# Editing a nanobody against a GNAT acetyltransferase domain

Target, a Terrabacteria GNAT acetyltransferase domain protein: MYSIRLATLQDVATIAHQRRQMFTEMGALERAGIPERVILAWLSTQMEQGAYLGWLAQTGSTVVGGAGLLLYDWLPAPDLSTRRGYICNVYVEPEHRRQGLARRLVQGGLEACQERGISIVSLHASEAGRPVYEGLGFQPSPEMQWRAR

Starting nanobody: QVQLVESGGGLVQAGGSLRLSCAASGRTSDISAVGWFRQAPGKEREIVGAIYWVTEYTYYADSVRGRVTISRDYAQNTVYLQMNSLKPEDTAVYYCAAHTTVNGRPITEEDAYDYWGQGTQVTVSS

Predicted structure:
């Protein structure tokens, strides 16, 4: 039996751990190597400002997964909304995968956006995650990314 | 693809309490929120309140705020409407309805709900 709850400042270390595990599994060693104190400080600040919301999946009192939602300002959309959401830090412990937890965690973020009148939510989809996100209504976007060398 | 069945309606004296249930089945993973609506005789159907499926954030219409509570039983895929301090003007057919993630319309709007139950009668006697 799994439950989903909102993360608090007391969960910042757990979120940082999940982010590190996620990047380690993806082979993104530069991101996994970011000093933990930097991530903790950043998360704490963003959560205090209401710019980062987190959800955690639990079985009993044991946290087994999580997801984050960044809220950020953007140019007004046609519906006049001025904020967007970005889903990040989606992670489920290997022993608890294929139970629908990632879908539920991301849905929590979408619900929070709907409650706030935020109509555009983005994420970076891995190949493995794509079917989950498409099932929630995410669609590919023509957005392109330039990276400095 | 989602089926909803209301239960728990009936006759109750003014000042009393009643709990309605909405059992969801089928593709319940598509649900983003469940709303409770009511339609009194001769009036348009109106929202009573709603609950988001995962976060359980709740919304209550001003006419019932403070007298109702919406909750869900995750294990049974059931949403409850607890109504207290009932008044004769609460007499109506009560419907539960499901909003889906792909719809995305505001949960306070009737047309945001893709699936509807058949309704259950609540009658409050003076």
């Amino acid at each position: 039996m799994y439950s989903i709850r909102l993360a608090t400042l007391q969960d910042v270390a757990t979120i940082a751990h999940q982010r590190r595990q996620m990047f380690t599994e993806m082979g993104a060693l530069e991101r996994a190597g970011i000093p933990e104190r930097v991530i903790l400080a950043w998360l704490s600040t963003q959560m205090e400002q209401g710019a980062y919301l987190g959800w955690l999946a639990q079985t009993g009192s044991t946290v087994v997964g999580g997801a984050g939602l960044l809220l950020y300002d953007w140019l007004p959309a046609p519906d006049l909304s001025t904020r967007r959401g970005y889903i990040c830090n989606v992670y489920v412990e290997p022993e608890h995968r294929r139970q629908g937890l990632a879908r539920r965690l991301v849905q929590g973020g979408l619900e929070a956006c709907q409650e706030r009148g935020i109509s555009i939510v983005s994420l970076h989809a891995s190949e493995a995650g794509r079917p989950v996100y498409e099932g929630l209504g995410f669609q590919p976007s023509p957005e392109m990314q330039w990276r400095a060398r | 693809q989602v089926q909803l069945v209301e239960s728990g309606g009936g006759l109750v004296q003014a000042g009393g309490s009643l709990r309605l249930s909405c059992a969801a089945s089928g593709r319940t993973s598509d649900i983003s929120a469940v709303g409770w609506f009511r339609q009194a005789p001769g009036k348009e159907r109106e929202i009573v309140g709603a609950i988001y499926w995962v976060t359980e954030y709740t919304y209550y219409a001003d006419s019932v705020r403070g007298r109702v509570t919406i909750s869900r039983d995750y294990a049974q895929n059931t949403v409850y409407l607890q109504m207290n301090s009932l008044k004769p003007e609460d007499t109506a057919v009560y419907y539960c309805a499901a909003h889906t993630t792909v719809n995305g319309r505001p949960i306070t709007e009737e047309d945001a709900y893709d699936y509807w139950g058949q309704g259950t009668q609540v009658t409050v006697s003076s």

The site centers on the target's helical stretch from Arg103 to Glu115, with Ile4, Leu136 and Gly137 nearby. Numbering is sequential along each chain, without an antibody scheme. All structures and outcomes here are computed predictions, unverified by experiment. Every edit is made to the nanobody's parent sequence, meaning the best design so far.

## Variant 1

Q: Would valine 54 to histidine with tyrosine 57 to histidine leave binding unaffected?

A: No, predicted binding drops sharply, and no reliable pose emerges. In CDR2, Val54 nestles against target Ile4, Arg104, Gln107, Gly108 and Glu111, while Tyr57 covers Ala112 and Glu115. A polar ring may fit valine's niche poorly.

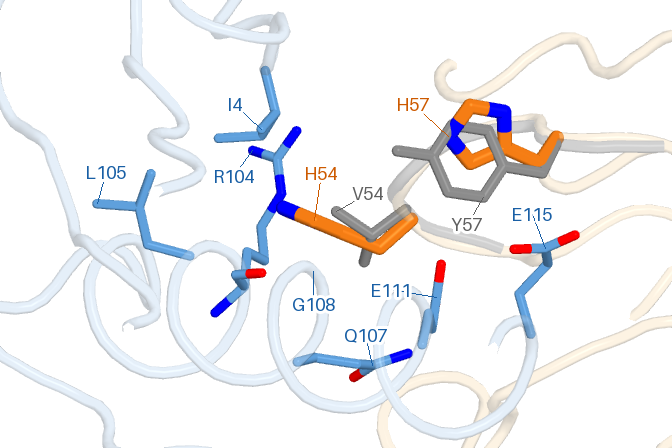
Histidines 54 and 57 on the parent's pose near target Ile4, Gly108, Glu111 and Glu115, with old side chains gray, new ones orange and target residues blue. Here and below, any dashes link polar atoms that lie close in one sampled model; a bond that most other predictions lack is treated as absent in the text.

## Variant 2

Q: Do glycine 104 to serine and arginine 105 to alanine weaken or strengthen the grip?

A: They weaken the predicted grip, leaving the pose uncertain. Both CDR3 residues only graze target Gln114, so contacts explain little. Glycine's flexibility may matter to the loop.

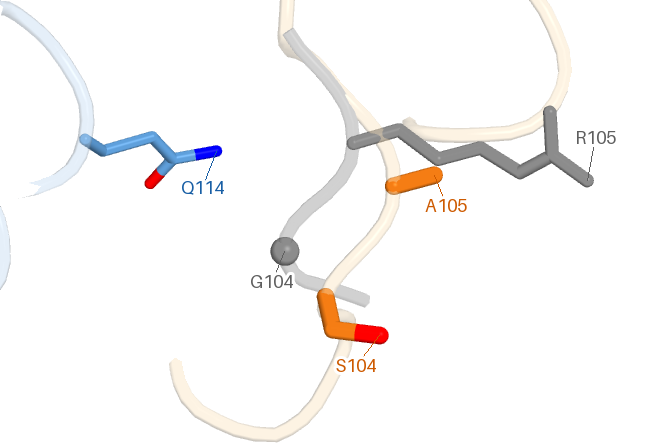
Glycine 104 to serine and arginine 105 to alanine, beside target Gln114.

## Variant 3

Q: Is tyrosine 52 to phenylalanine with threonine 101 to serine an improvement?

A: No, a predicted regression, without a dependable pose. Tyr52 lies against target Glu111, Gln114 and Glu115, polar neighbors that may suit its hydroxyl. Thr101 touches target Gln107 and Leu136, hydrogen-bonding to the latter's backbone; serine keeps a hydroxyl but offers less packing surface.

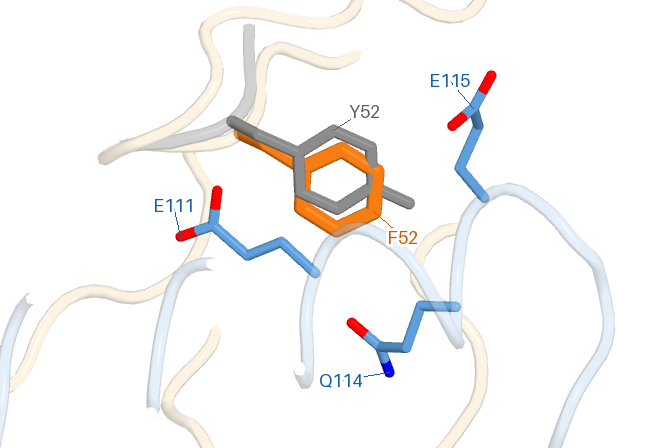
Tyrosine 52 to phenylalanine, beside target Glu111, Gln114 and Glu115.

## Variant 4

Q: Good or bad for binding: threonine 101 to phenylalanine plus valine 102 to phenylalanine?

A: Bad, by prediction, and the placement becomes uncertain. A ring at 101 forfeits threonine's hydrogen bond and may crowd target Gln107 and Leu136. Val102 only skims target Leu136 and Gly137.

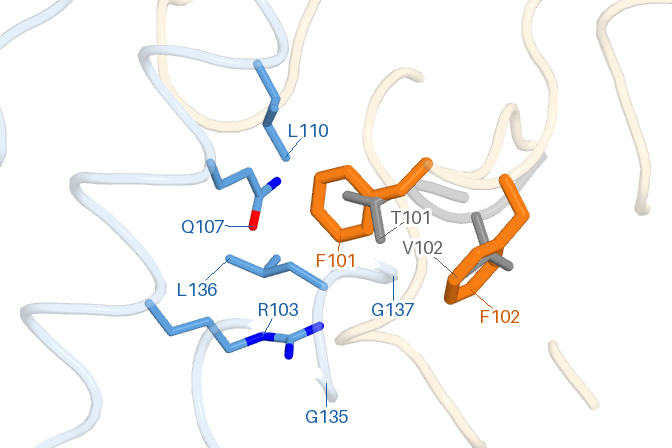
Phenylalanines 101 and 102 near target Gln107, Leu136 and Gly137.

## Variant 5

Q: Serine 32 to isoleucine with tyrosine 52 to phenylalanine: good idea or bad?

A: Bad idea; modelled binding falls steeply, with no trustworthy pose. CDR1's Ser32 hardly reaches target Gln107 and Glu111. Phe52 recurs from variant 3, casting suspicion on the missing hydroxyl, though isoleucine's branching could also hurt.

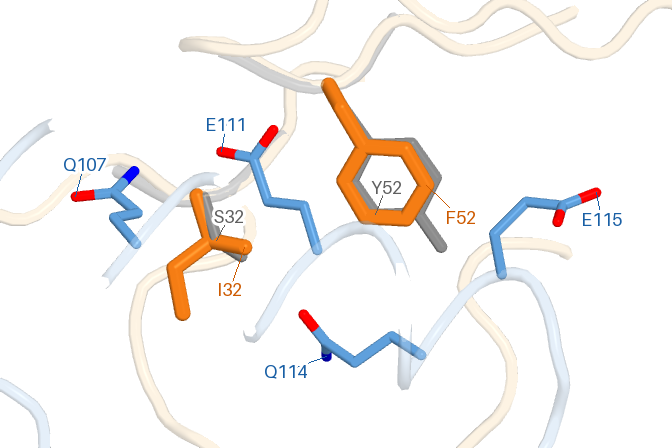
Isoleucine 32 and phenylalanine 52 on the parent's pose, near target Gln107, Glu111, Gln114 and Glu115.

## Variant 6

Q: Would serine 29 to aspartate with tyrosine 52 to asparagine leave binding unchanged?

A: No, computed binding plunges and the pose is unresolved. Ser29 bonds to target Arg103 through backbone, which aspartate could preserve. Asparagine's inability to replace tyrosine's broad ring is a plausible cause.

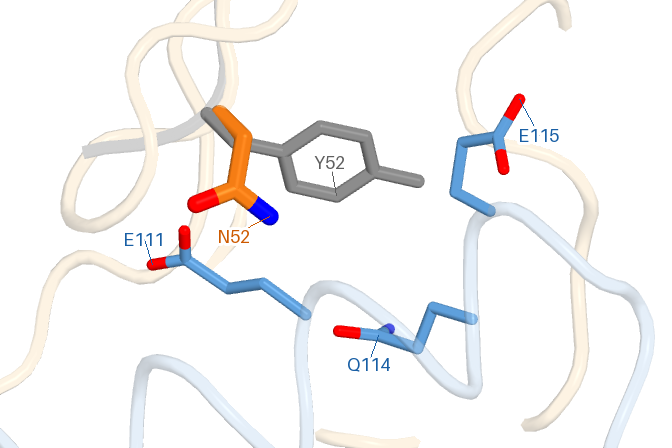
Tyrosine 52 to asparagine on the parent's pose, beside target Glu111, Gln114 and Glu115.

## Variant 7

Q: Do valine 54 to asparagine and arginine 105 to serine loosen or tighten the hold?

A: They loosen the predicted hold greatly, and no convincing pose remains. Arg105 is peripheral, whereas Val54 sits snugly over target Gly108, where burying a polar amide is probably costly.

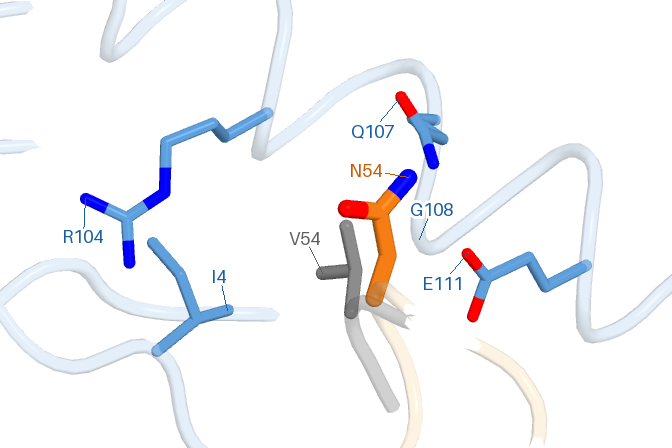
Valine 54 to asparagine on the parent's pose, near target Ile4, Gly108 and Glu111.

## Variant 8

Q: Does isoleucine 31 to leucine with serine 32 to phenylalanine improve binding?

A: Yes, a large predicted improvement, and this becomes the parent sequence. Leu31 keeps the backbone hydrogen bond to target Gln107. Phe32 spreads across target Gln107, Leu110, Glu111 and Gln114, likely filling space serine leaves empty. Binder Arg105 also gains a backbone hydrogen bond with target Gln114.

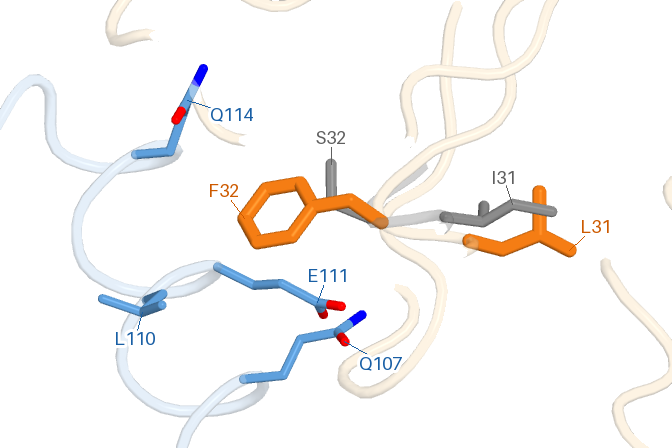
Leucine 31 and phenylalanine 32 beside target Gln107, Leu110, Glu111 and Gln114.

## Variant 9

Q: Good or bad for binding: tyrosine 52 to asparagine plus threonine 55 to histidine?

A: Very bad, in the prediction. Thr55 ordinarily rests on target Gly108 and grips Glu111 through backbone and side-chain hydrogen bonds. The nanobody now docks differently, Asn52 bonding to target Leu80's backbone and His55 to target Thr82, suggesting its helix anchor is lost.

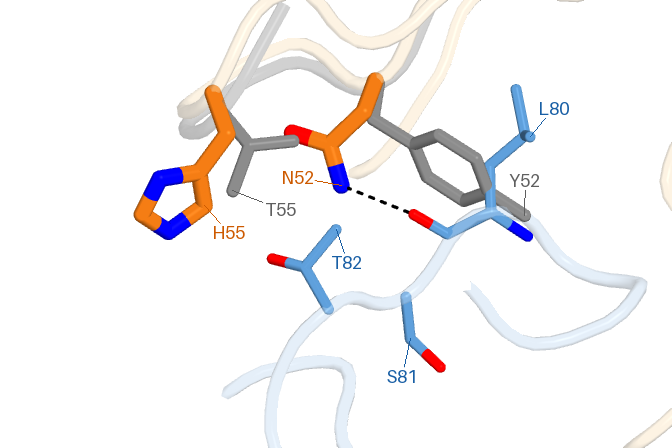
Asparagine 52 and histidine 55 near target Leu80, Ser81 and Thr82, with the parent laid onto the variant's pose.

## Variant 10

Q: Aspartate 30 to glutamate with valine 54 to arginine: good idea or bad?

A: Bad idea; expected affinity falls heavily, with no credible pose. Glutamate retains the charge behind Asp30's salt bridge to target Arg103. Arginine seems the likelier problem, being long for valine's niche and near target Arg104's positive charge.

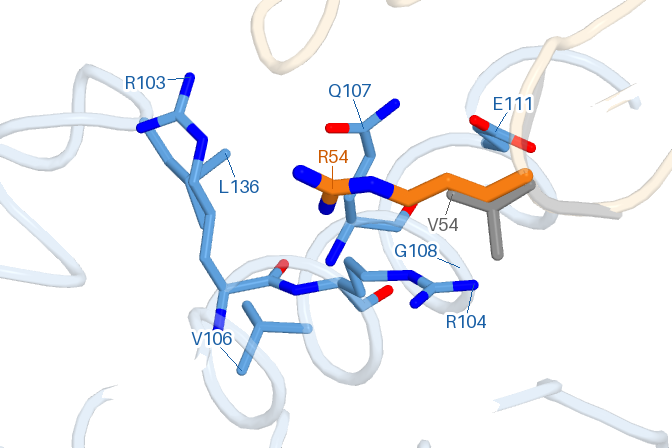
Valine 54 to arginine on the parent's pose, near target Arg104, Gln107, Gly108 and Glu111.

## Variant 11

Q: Would phenylalanine 32 to methionine with tyrosine 57 to serine leave binding unaffected?

A: No, predicted binding rises, giving a new parent sequence. Met32 still covers target Leu110, Glu111 and Gln114, though not Gln107. Ser57 trades packing for a hydrogen bond to target Glu115. Binder Tyr52 now hydrogen-bonds to target Gln114 and binder His99 presses against it, perhaps because flexible methionine leaves room.

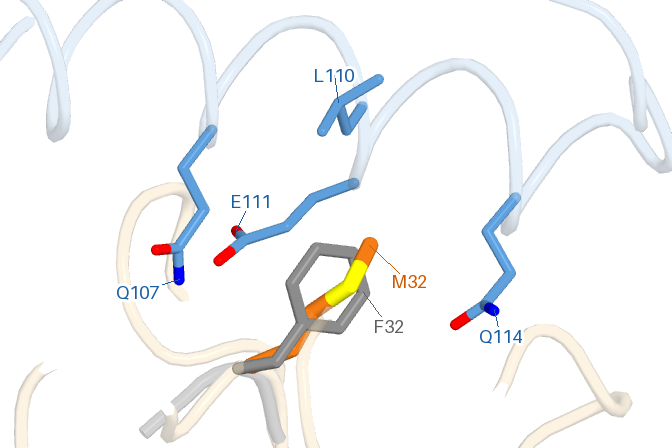
Phenylalanine 32 to methionine, beside target Gln107, Leu110, Glu111 and Gln114.

## Variant 12

Q: Do aspartate 30 to serine and methionine 32 to phenylalanine weaken or strengthen the grip?

A: They weaken the modelled grip. Ser30 loses the salt bridge to target Arg103. Phe32 regains target Gln107, but binder His99 stops packing against Gln114. That fits a preference for methionine, although the lost charge clouds the comparison.

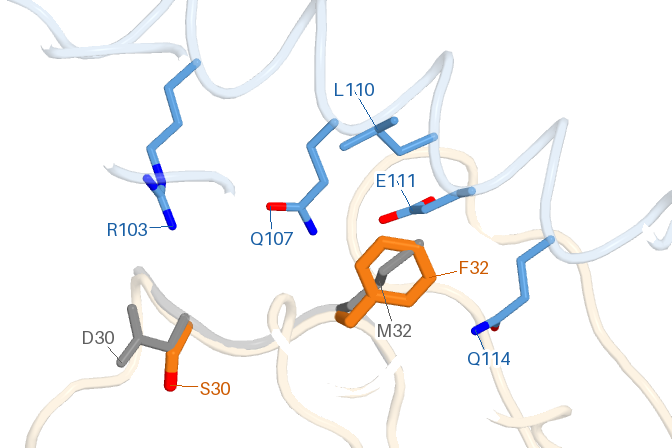
Serine 30 and phenylalanine 32 near target Arg103, Gln107, Leu110 and Gln114.

## Variant 13

Q: Is tyrosine 52 to glycine with histidine 99 to phenylalanine an improvement?

A: No, a major predicted regression, with no settled pose. Both original residues hydrogen-bond to target Gln114 and lie against it. Neither new side chain can supply such a bond, and glycine also abandons the packing on target Glu111 and Glu115.

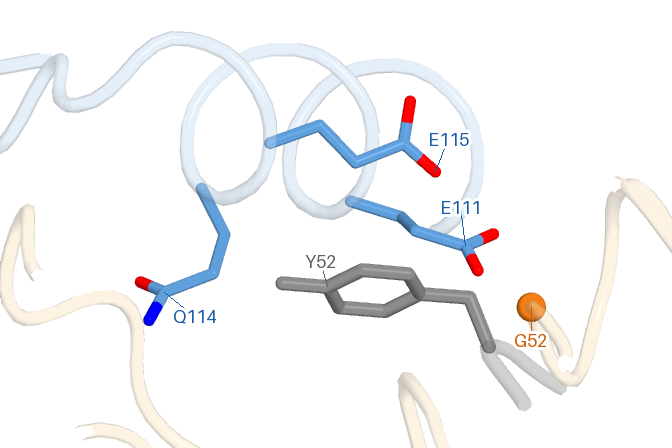
Tyrosine 52 to glycine, beside target Glu111, Gln114 and Glu115.

## Variant 14

Q: Good or bad for binding: threonine 101 to leucine plus valine 102 to phenylalanine?

A: Good, as predicted by the model, and both edits join the parent sequence. Leu101 contacts target Gln107 and Leu136, as threonine does, with more nonpolar surface. Phe102 merely brushes target Gly135, Leu136 and Gly137. Variant 4 also has Phe102, hinting that leucine suits 101 better than phenylalanine, though the parents differ. The gain comes despite binder Asp30 losing its salt bridge and binder Arg72 approaching the like-charged target Arg104.

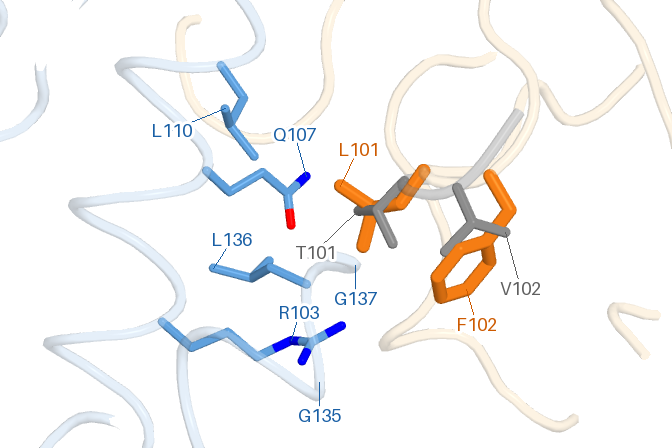
Leucine 101 and phenylalanine 102 near target Gln107, Gly135, Leu136 and Gly137.

## Variant 15

Q: Leucine 101 to lysine with arginine 105 to serine: good idea or bad?

A: Bad idea; predicted binding drops. Lys101 makes no lasting contact, its charge probably unsuited to target Leu136, while position 105 stays marginal. Contacts shift: binder Phe102 reaches target Gln114 and Ser119, Tyr52's hydrogen bond moves to Glu115's backbone, and binder Met32 and Val54 lose some packing.

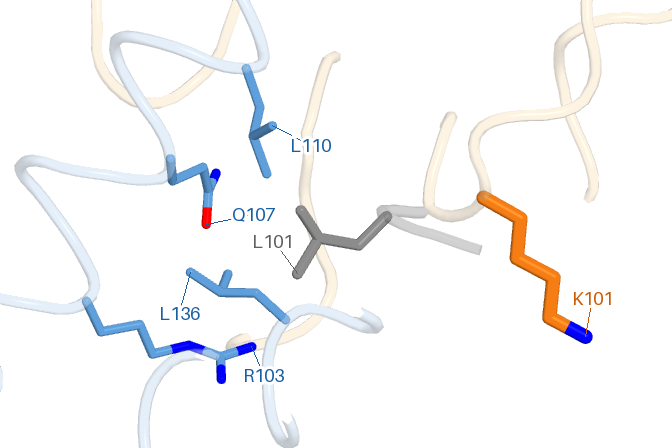
Leucine 101 to lysine, near target Arg103, Gln107, Leu110 and Leu136.

## Variant 16

Q: Would leucine 31 to threonine with arginine 105 to isoleucine leave binding unchanged?

A: No, computed binding declines. Thr31 keeps the backbone bond to target Gln107, and Ile105, like arginine, scarcely meets target Gln114. Binder Asp30's salt bridge even returns, and Arg72's like-charge pairing disappears, so the contacts do not explain the loss.

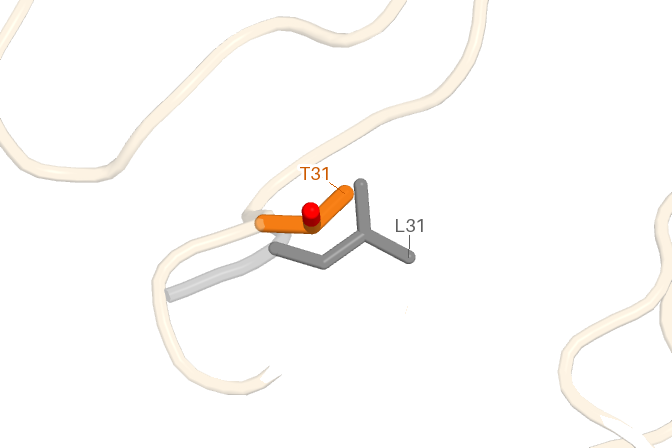
Leucine 31 to threonine, with no target residue close enough to draw.

## What this target wants

Variant 14 is the best overall, predicted to bind far better than the start, with a confidently modelled interface. It carries Leu31, Met32, Ser57, Leu101 and Phe102.

Its sequence: QVQLVESGGGLVQAGGSLRLSCAASGRTSDLMAVGWFRQAPGKEREIVGAIYWVTESTYYADSVRGRVTISRDYAQNTVYLQMNSLKPEDTAVYYCAAHTLFNGRPITEEDAYDYWGQGTQVTVSS

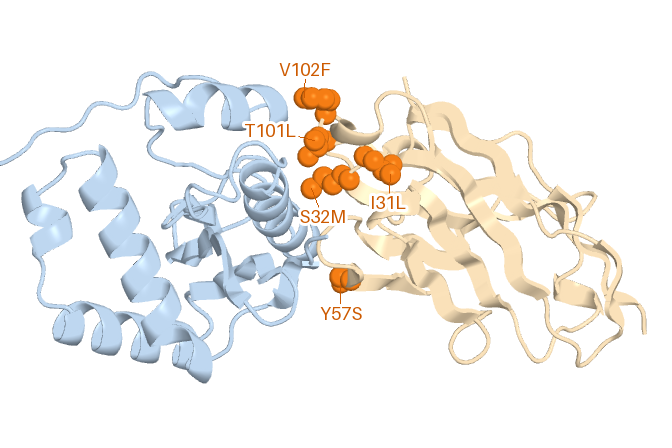
The final complex, with the target pale blue, the nanobody pale orange and side chains differing from the start as orange spheres.

Edits come in pairs, so individual preferences are inferences. The predictions favor a CDR2 anchor on the target helix: compact, nonpolar Val54 over target Gly108, with Thr55 and the backbone of binder residues 53 to 55 hydrogen-bonding to target Glu111. They favor polar rings, Tyr52 and His99, around target Gln114, and a small hydroxyl at 57 facing target Glu115. Nonpolar packing suits binder position 32, methionine against target Leu110, and position 101, leucine against target Leu136. Binder residues 29 and 31 add backbone bonds to target Arg103 and Gln107, and framework Tyr74 engages target Arg104.

The predictions argue against replacing Tyr52, placing polar or bulky residues at 54, and putting lysine or phenylalanine at 101. Every variant replacing Arg105 also fares worse, so even lightly touching loop residues deserve caution.